# Mutations in a minibinder against fluoroacetyl-CoA thioesterase

The target is fluoroacetyl-CoA thioesterase from the PVC group.

Target sequence: MKSAPKIGLEHRRTFTVEQRHLIVFSDDQMPAVLSTPNLILEMEITAREALEPFLDDHERSVGVSLDIAHSAPSLLGFAVTCRARVLGVEGDVVNFQIEASDEIELLSRGHHRRRVVDTARLRRRIEKKQAKRGG

Starting binder sequence: SESYTDKFIKSKDKKLLPIILSVLKEKAGIDLTEKEFFKKAKLFGGLIKVDGAVVLVQKDNITFDLSAYGVKDLVVVKLR

In silico complex, binder last:
Amino acid sequence: MKSAPKIGLEHRRTFTVEQRHLIVFSDDQMPAVLSTPNLILEMEITAREALEPFLDDHERSVGVSLDIAHSAPSLLGFAVTCRARVLGVEGDVVNFQIEASDEIELLSRGHHRRRVVDTARLRRRIEKKQAKRGG
Amino acid sequence: SESYTDKFIKSKDKKLLPIILSVLKEKAGIDLTEKEFFKKAKLFGGLIKVDGAVVLVQKDNITFDLSAYGVKDLVVVKLR
């Protein structure tokens, strides 16, 4: 990393719930609401963006772990704000508090760990793994 | 290598534990004995989770996420 983010660094990202974010069921008994996987994706993107200014050009961050509760629904057309806040940095790992709220209430809260990786090293690891498959 | 949180849990560090218990009590109203703390503590990577409170032990500080108890800001205790 070019520098370490300080404890308490916060980044926000707002998105609007679109059709692509909604739960898909095979019947119409379930109301169309923001899906947990899409909410998690948006919260992860928020944490990823929080680190980007601190990374060297050949570095990226990857998700290591997530522990969240999705406690309230959100609906088509609602604005959802995701927040990622740095709890601390230990070596190449950054611990985050993450949460998301819409216009009405808190939707989710939890914690997320990201690892800063060298992209060339990761590419070599991927190439080795692919070679083991026989490709 | 092993995180400072992992080292704290394994050693049951008698210098850090009173600090942690005091912050949990004063800031979140969580009143735990040493025995209760270690019995309830769950590790999530480098984080300790206890009754919804989250504690990260590092070399020079202890950071608390007490948002589950309505404490909006992180609580940071400097150790040096």

All structures and binding outcomes described here are computed predictions, not measurements.

## F to Y at position 44, L to F at position 56

In the starting binder, F44 lies against target S65, L66, D67 and H111, and L56 against target L87 and G88. With both mutations, the modelled interface deteriorates, so the start remains the running best. F56 adds target N95 and the binder's G45 backbone hydrogen-bonds to target R113, but Y44 retains only D67. Its hydroxyl may displace the ring.

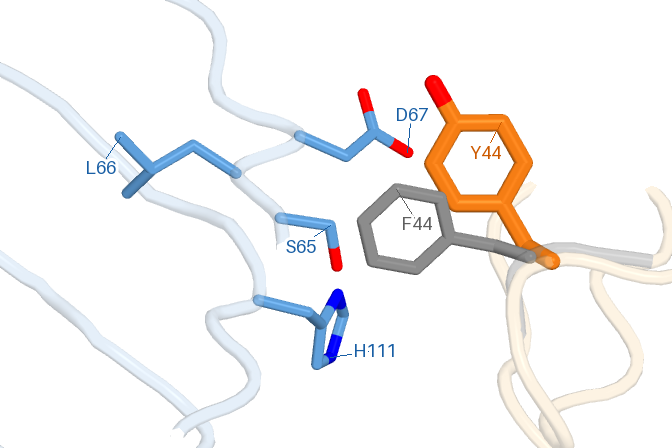
F to Y at position 44, with the old side chain gray, the new one orange and target S65, L66, D67 and H111 blue. Here and below, any dashes link polar atoms that lie close in one sampled model; the description keeps to bonds found in a majority of the models.

## F to Y at position 44, N to Q at position 61

The same tyrosine now accompanies a lengthening of binder N61, which grazes target I7. This mutant is far inferior by the score. Y44 again keeps only target D67, suggesting a poor fit. Q61 still grazes I7, so the contacts leave the larger decline unexplained.

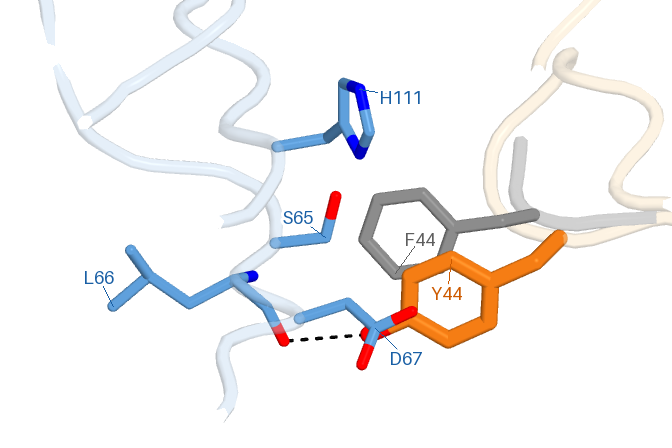
F to Y at position 44, beside target S65, L66, D67 and H111.

## V to Y at position 76

Tyrosine replaces binder V76, a strand residue in marginal contact with target I7. The mutation is expected to reduce affinity greatly. No reliable pose emerges; the ring may be too bulky here.

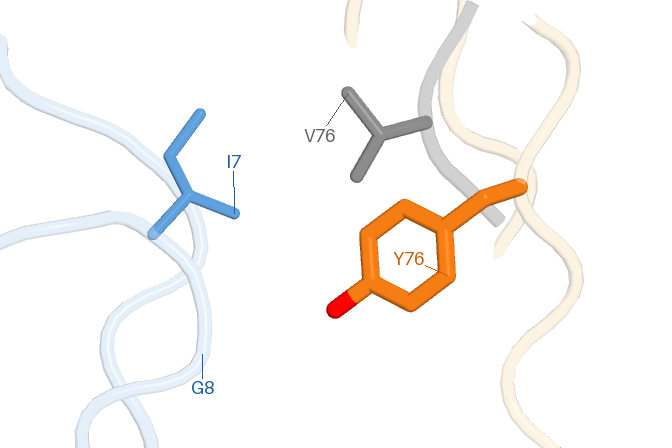
V to Y at position 76, near target I7 and G8.

## V to T at position 54, L to F at position 74

Binder V54 touches target H111, while loop residue L74 rests on target R85 and L87. The modelled interface improves, and this mutant becomes the running best. T54 keeps H111, F74 additionally reaches target G8 and Q97, and binder T63 meets L87. The ring's broader coverage is a plausible cause, although neither mutation is tested alone.

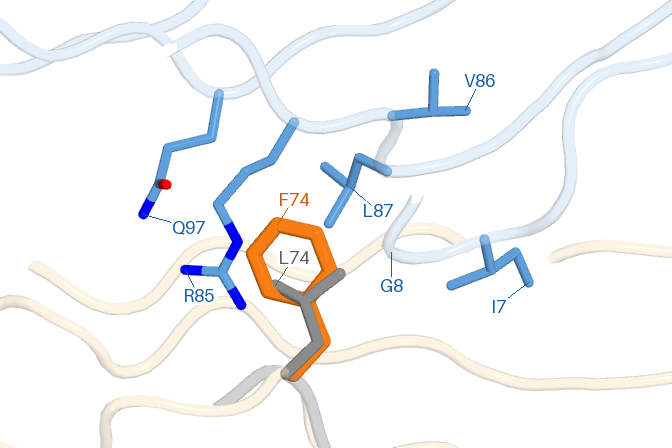
L to F at position 74, among target G8, R85, L87 and Q97.

## G to Y at position 45

Tyrosine replaces binder G45, a loop residue that scarcely reaches target R113. The score is essentially unchanged, and glycine stays. Y45 contacts target V64 and S65 and makes a backbone hydrogen bond to R113. Losing glycine's backbone freedom may offset these gains.

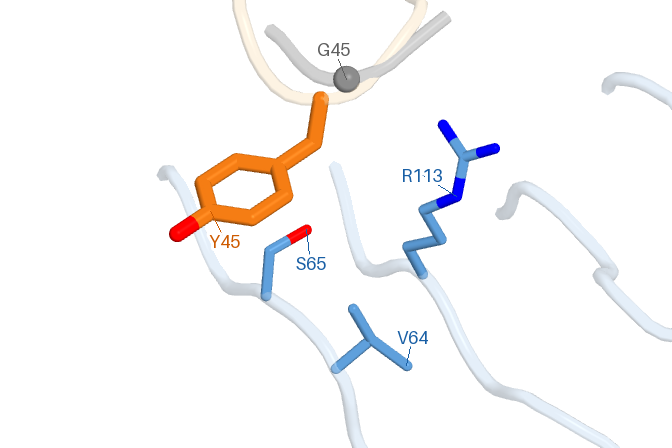
G to Y at position 45, with target V64, S65 and R113.

## F to M at position 74, V to P at position 76

Binder F74 covers target G8, R85, L87 and Q97, and V76 skims target I7. Together, the mutations are expected to hurt. P76 settles against I7, but M74 loses G8 and R85, and the binder's K72 backbone loses its hydrogen bond to R85. Flexible methionine may substitute poorly for a flat ring, and proline may disturb its strand.

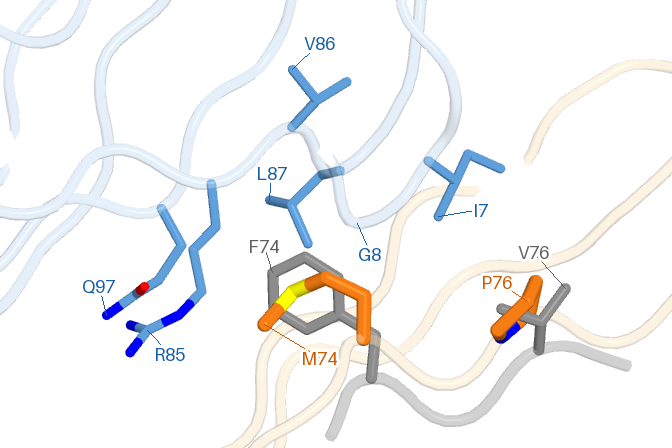
F to M at position 74 and V to P at position 76, near target I7, G8, R85, L87 and Q97.

## S to D at position 3, L to V at position 56

Binder S3 brushes target E90, and L56 sits on target L87 and G88. By the score, this mutant is inferior to the running best. D3 only grazes target R113, V56 loses G88, and binder D65 replaces T63 against L87. Valine's shorter reach may be responsible.

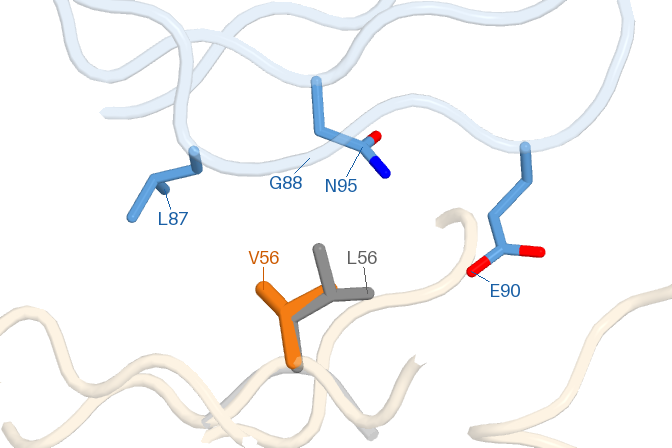
L to V at position 56, with target L87, G88, E90 and N95.

## Q to W at position 58, N to Y at position 61

Binder Q58 hydrogen-bonds to the backbone of target V89, while N61 hardly meets target I7. With aromatics at both positions, the modelled interface deteriorates. W58 leans on target E90 and Y61 on I7, but the V89 bond disappears and binder F74 leaves target G8. The added packing, even with a new bond from binder T63 to the target backbone, apparently fails to compensate.

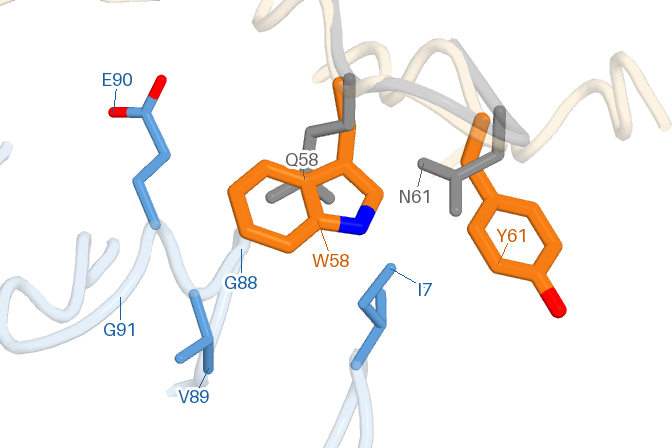
Q to W at position 58 and N to Y at position 61, near target I7, V89 and E90.

## T to Q at position 54

Glutamine replaces binder T54, which rests against target H111. Reduced affinity is expected. Q54 gains a hydrogen bond to H111, but binder K49 loses both its bond and its packing there, and binder L47 leaves target N95. The longer side chain seems to compete with its neighbors.

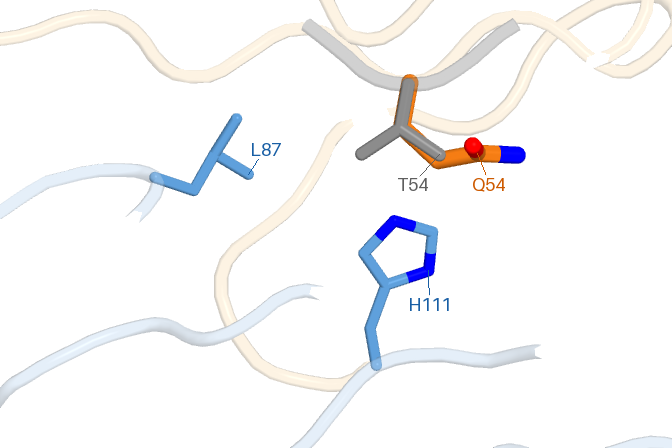
T to Q at position 54, with target L87 and H111.

## L to V at position 56

Binder L56, lying on target L87 and G88, is now shortened alone. The mutant is inferior by the score. V56 makes only glancing contact with target L87 and N95, suggesting that leucine's length is needed to reach this strand.

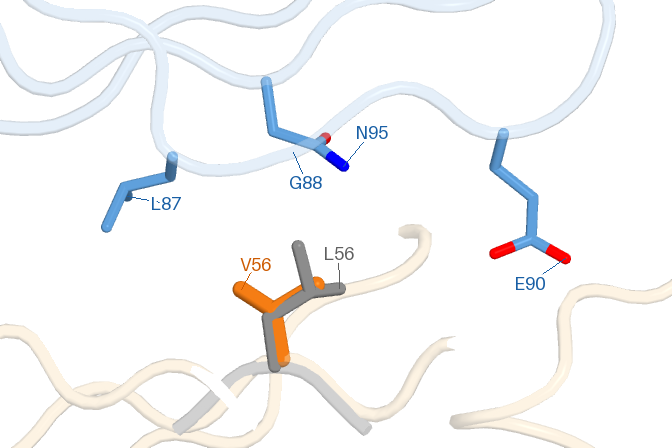
L to V at position 56, facing target L87, G88, E90 and N95.

## K to E at position 49

This mutation reverses the charge of binder K49, which forms a salt bridge with target D67 and both hydrogen-bonds to and rests on target H111. It is expected to hurt. E49 finds no stable partner, and binder F44 slips off target S65 and L66. Repulsion from D67 probably loosens the nearby packing.

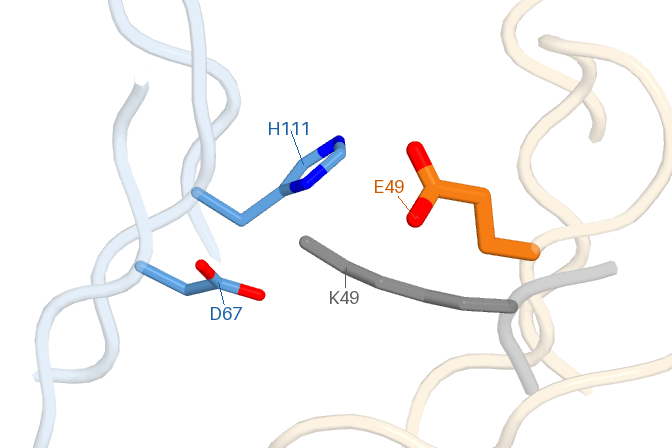
K to E at position 49, with target D67 and H111.

## K to Y at position 49, L to Y at position 56

Tyrosines replace binder K49, the partner of target D67 and H111, and binder L56, the partner of target L87 and G88. The modelled interface deteriorates sharply. The binder cannot be placed with confidence, so lost charge pairing and excess bulk are only possible explanations.

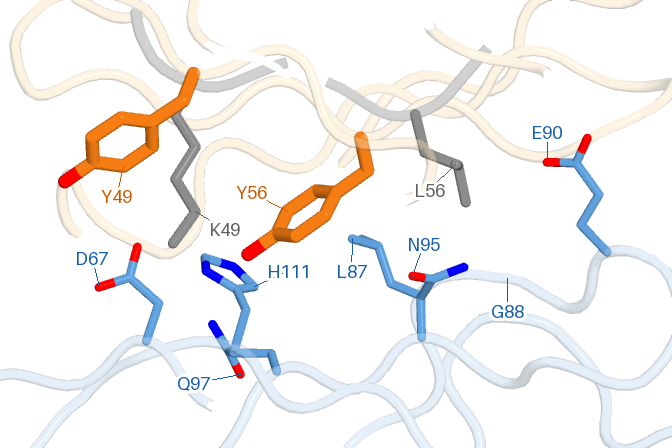
K to Y at position 49 and L to Y at position 56, laid onto the earlier pose, with target D67, L87, G88 and H111.

## A to G at position 68, F to L at position 74

Binder A68 lightly touches target R109, and F74 spans target G8, R85, L87 and Q97. The pair of mutations is expected to reduce affinity. G68 stays marginal, and L74 gives up G8 and Q97, although binder S67 gains a hydrogen bond to R109. This supports a role for the ring, but glycine may also loosen the loop.

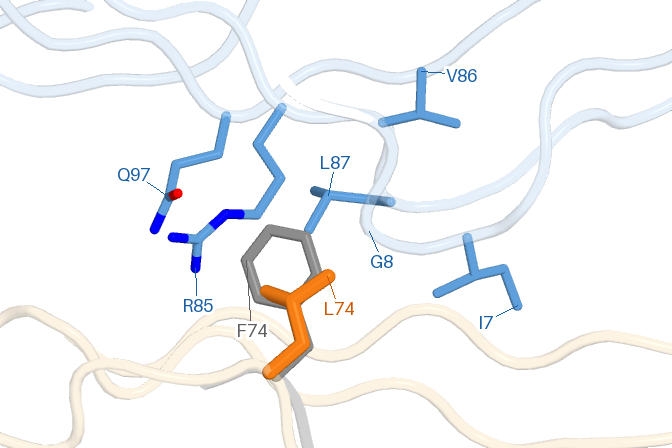
F to L at position 74, among target G8, R85, L87 and Q97.

## Q to V at position 58, D to Y at position 65

Binder Q58 hydrogen-bonds to the target's V89 backbone, and binder D65 to target Q97 and H111. By the score, the mutant is far inferior. V58 trades its bond for contact with target E90, and Y65 bonds to target Q97 and R109. Binder K49, S67 and K72 also lose hydrogen bonds, suggesting wider disruption of the polar network.

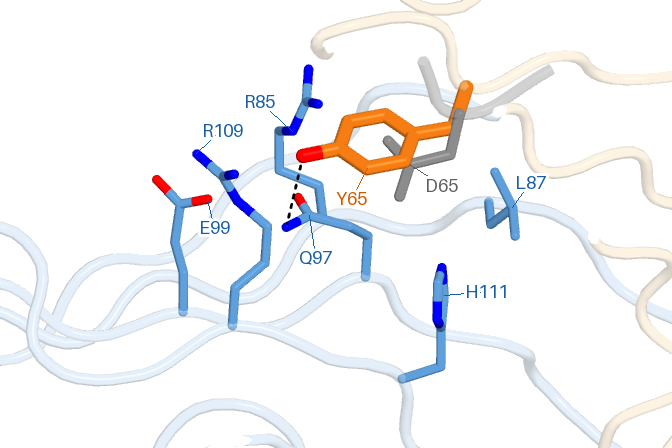
D to Y at position 65, near target Q97, R109 and H111.

## G to E at position 46

Glutamate replaces binder G46, a loop residue just within reach of target R113. The mutation is expected to enhance affinity and joins the running best. E46 forms a salt bridge with R113 and a hydrogen bond to target N95, which likely outweigh the lost contact between binder T63 and target L87.

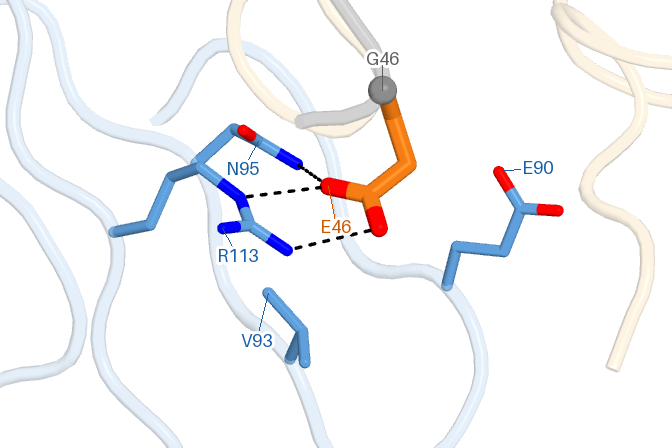
G to E at position 46, with target E90, V93, N95 and R113.

## S to Q at position 67, F to L at position 74

Binder S67 hydrogen-bonds to target Q97 and touches target R109, while F74 covers target G8, R85, L87 and Q97. These mutations are expected to hurt severely. No trustworthy pose is available to explain why, though crowding at position 67 could compound the loss of the ring.

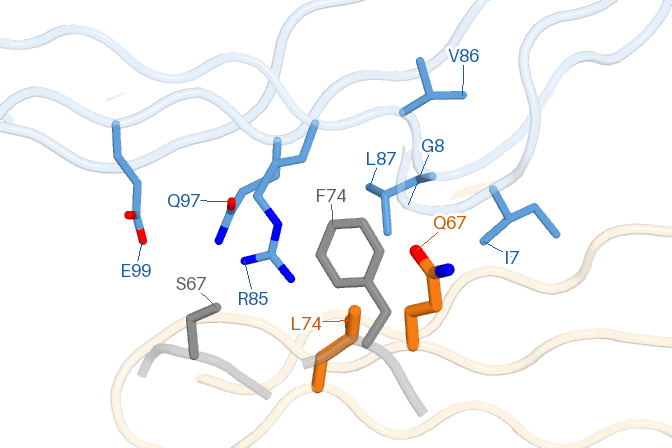
S to Q at position 67 and F to L at position 74, laid onto the earlier pose, with target G8, R85, L87 and Q97.

## E to K at position 46

Lysine replaces binder E46, the partner of target N95 and R113. The modelled interface deteriorates greatly. K46 loses both partners and lies against target E90, which no longer bonds to the binder's Y4 backbone; binder L56 also leaves target L87. Repulsion from R113 is the likely cause.

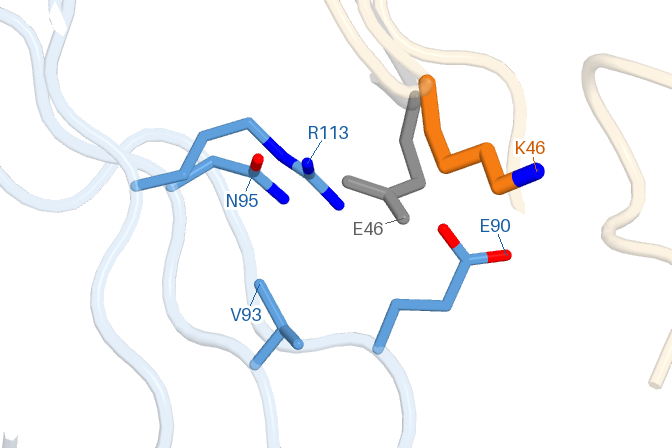
E to K at position 46, with target E90, V93, N95 and R113.

## The final design and what the target favors

The overall best carries G to E at position 46, V to T at position 54 and L to F at position 74. It is far superior to the start by the score, and its interface is confidently predicted.

Final binder sequence: SESYTDKFIKSKDKKLLPIILSVLKEKAGIDLTEKEFFKKAKLFGELIKVDGATVLVQKDNITFDLSAYGVKDFVVVKLR

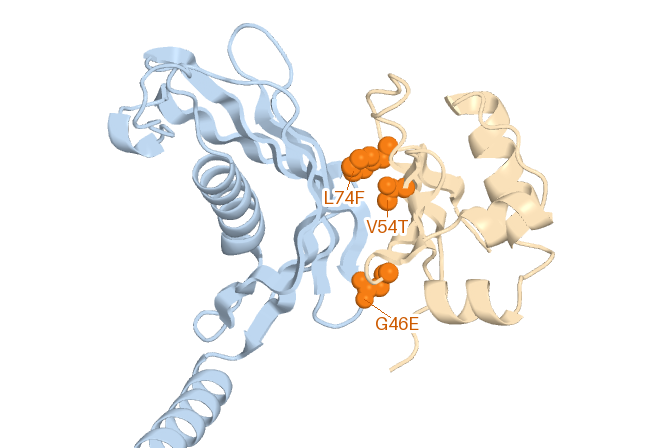
The final complex, with the target pale blue, the binder pale orange and side chains that differ from the start as orange spheres.

The predictions favor hydrophobic packing across the target's strands: binder F44 over target S65 to D67, binder L47 and L56 around target L87, and probably the broad ring of binder F74 by target G8 and R85. They also favor complementary charges, with an acid at position 46 facing target R113 and a lysine at position 49 facing target D67. A compact residue at position 54 appears to leave room around target H111. Hydrogen bonds from binder Q58, D65 and S67 and the backbones of Y4 and K72 complete the modelled interface, though their individual contributions are untested.

The predictions disfavor charge reversal at positions 46 and 49, a shorter side chain at 56, glutamine at 54 and tyrosine at 76. Less certainly, because these mutations come in pairs, they disfavor tyrosine at 44 and aromatic replacements at 49, 56, 58 and 65.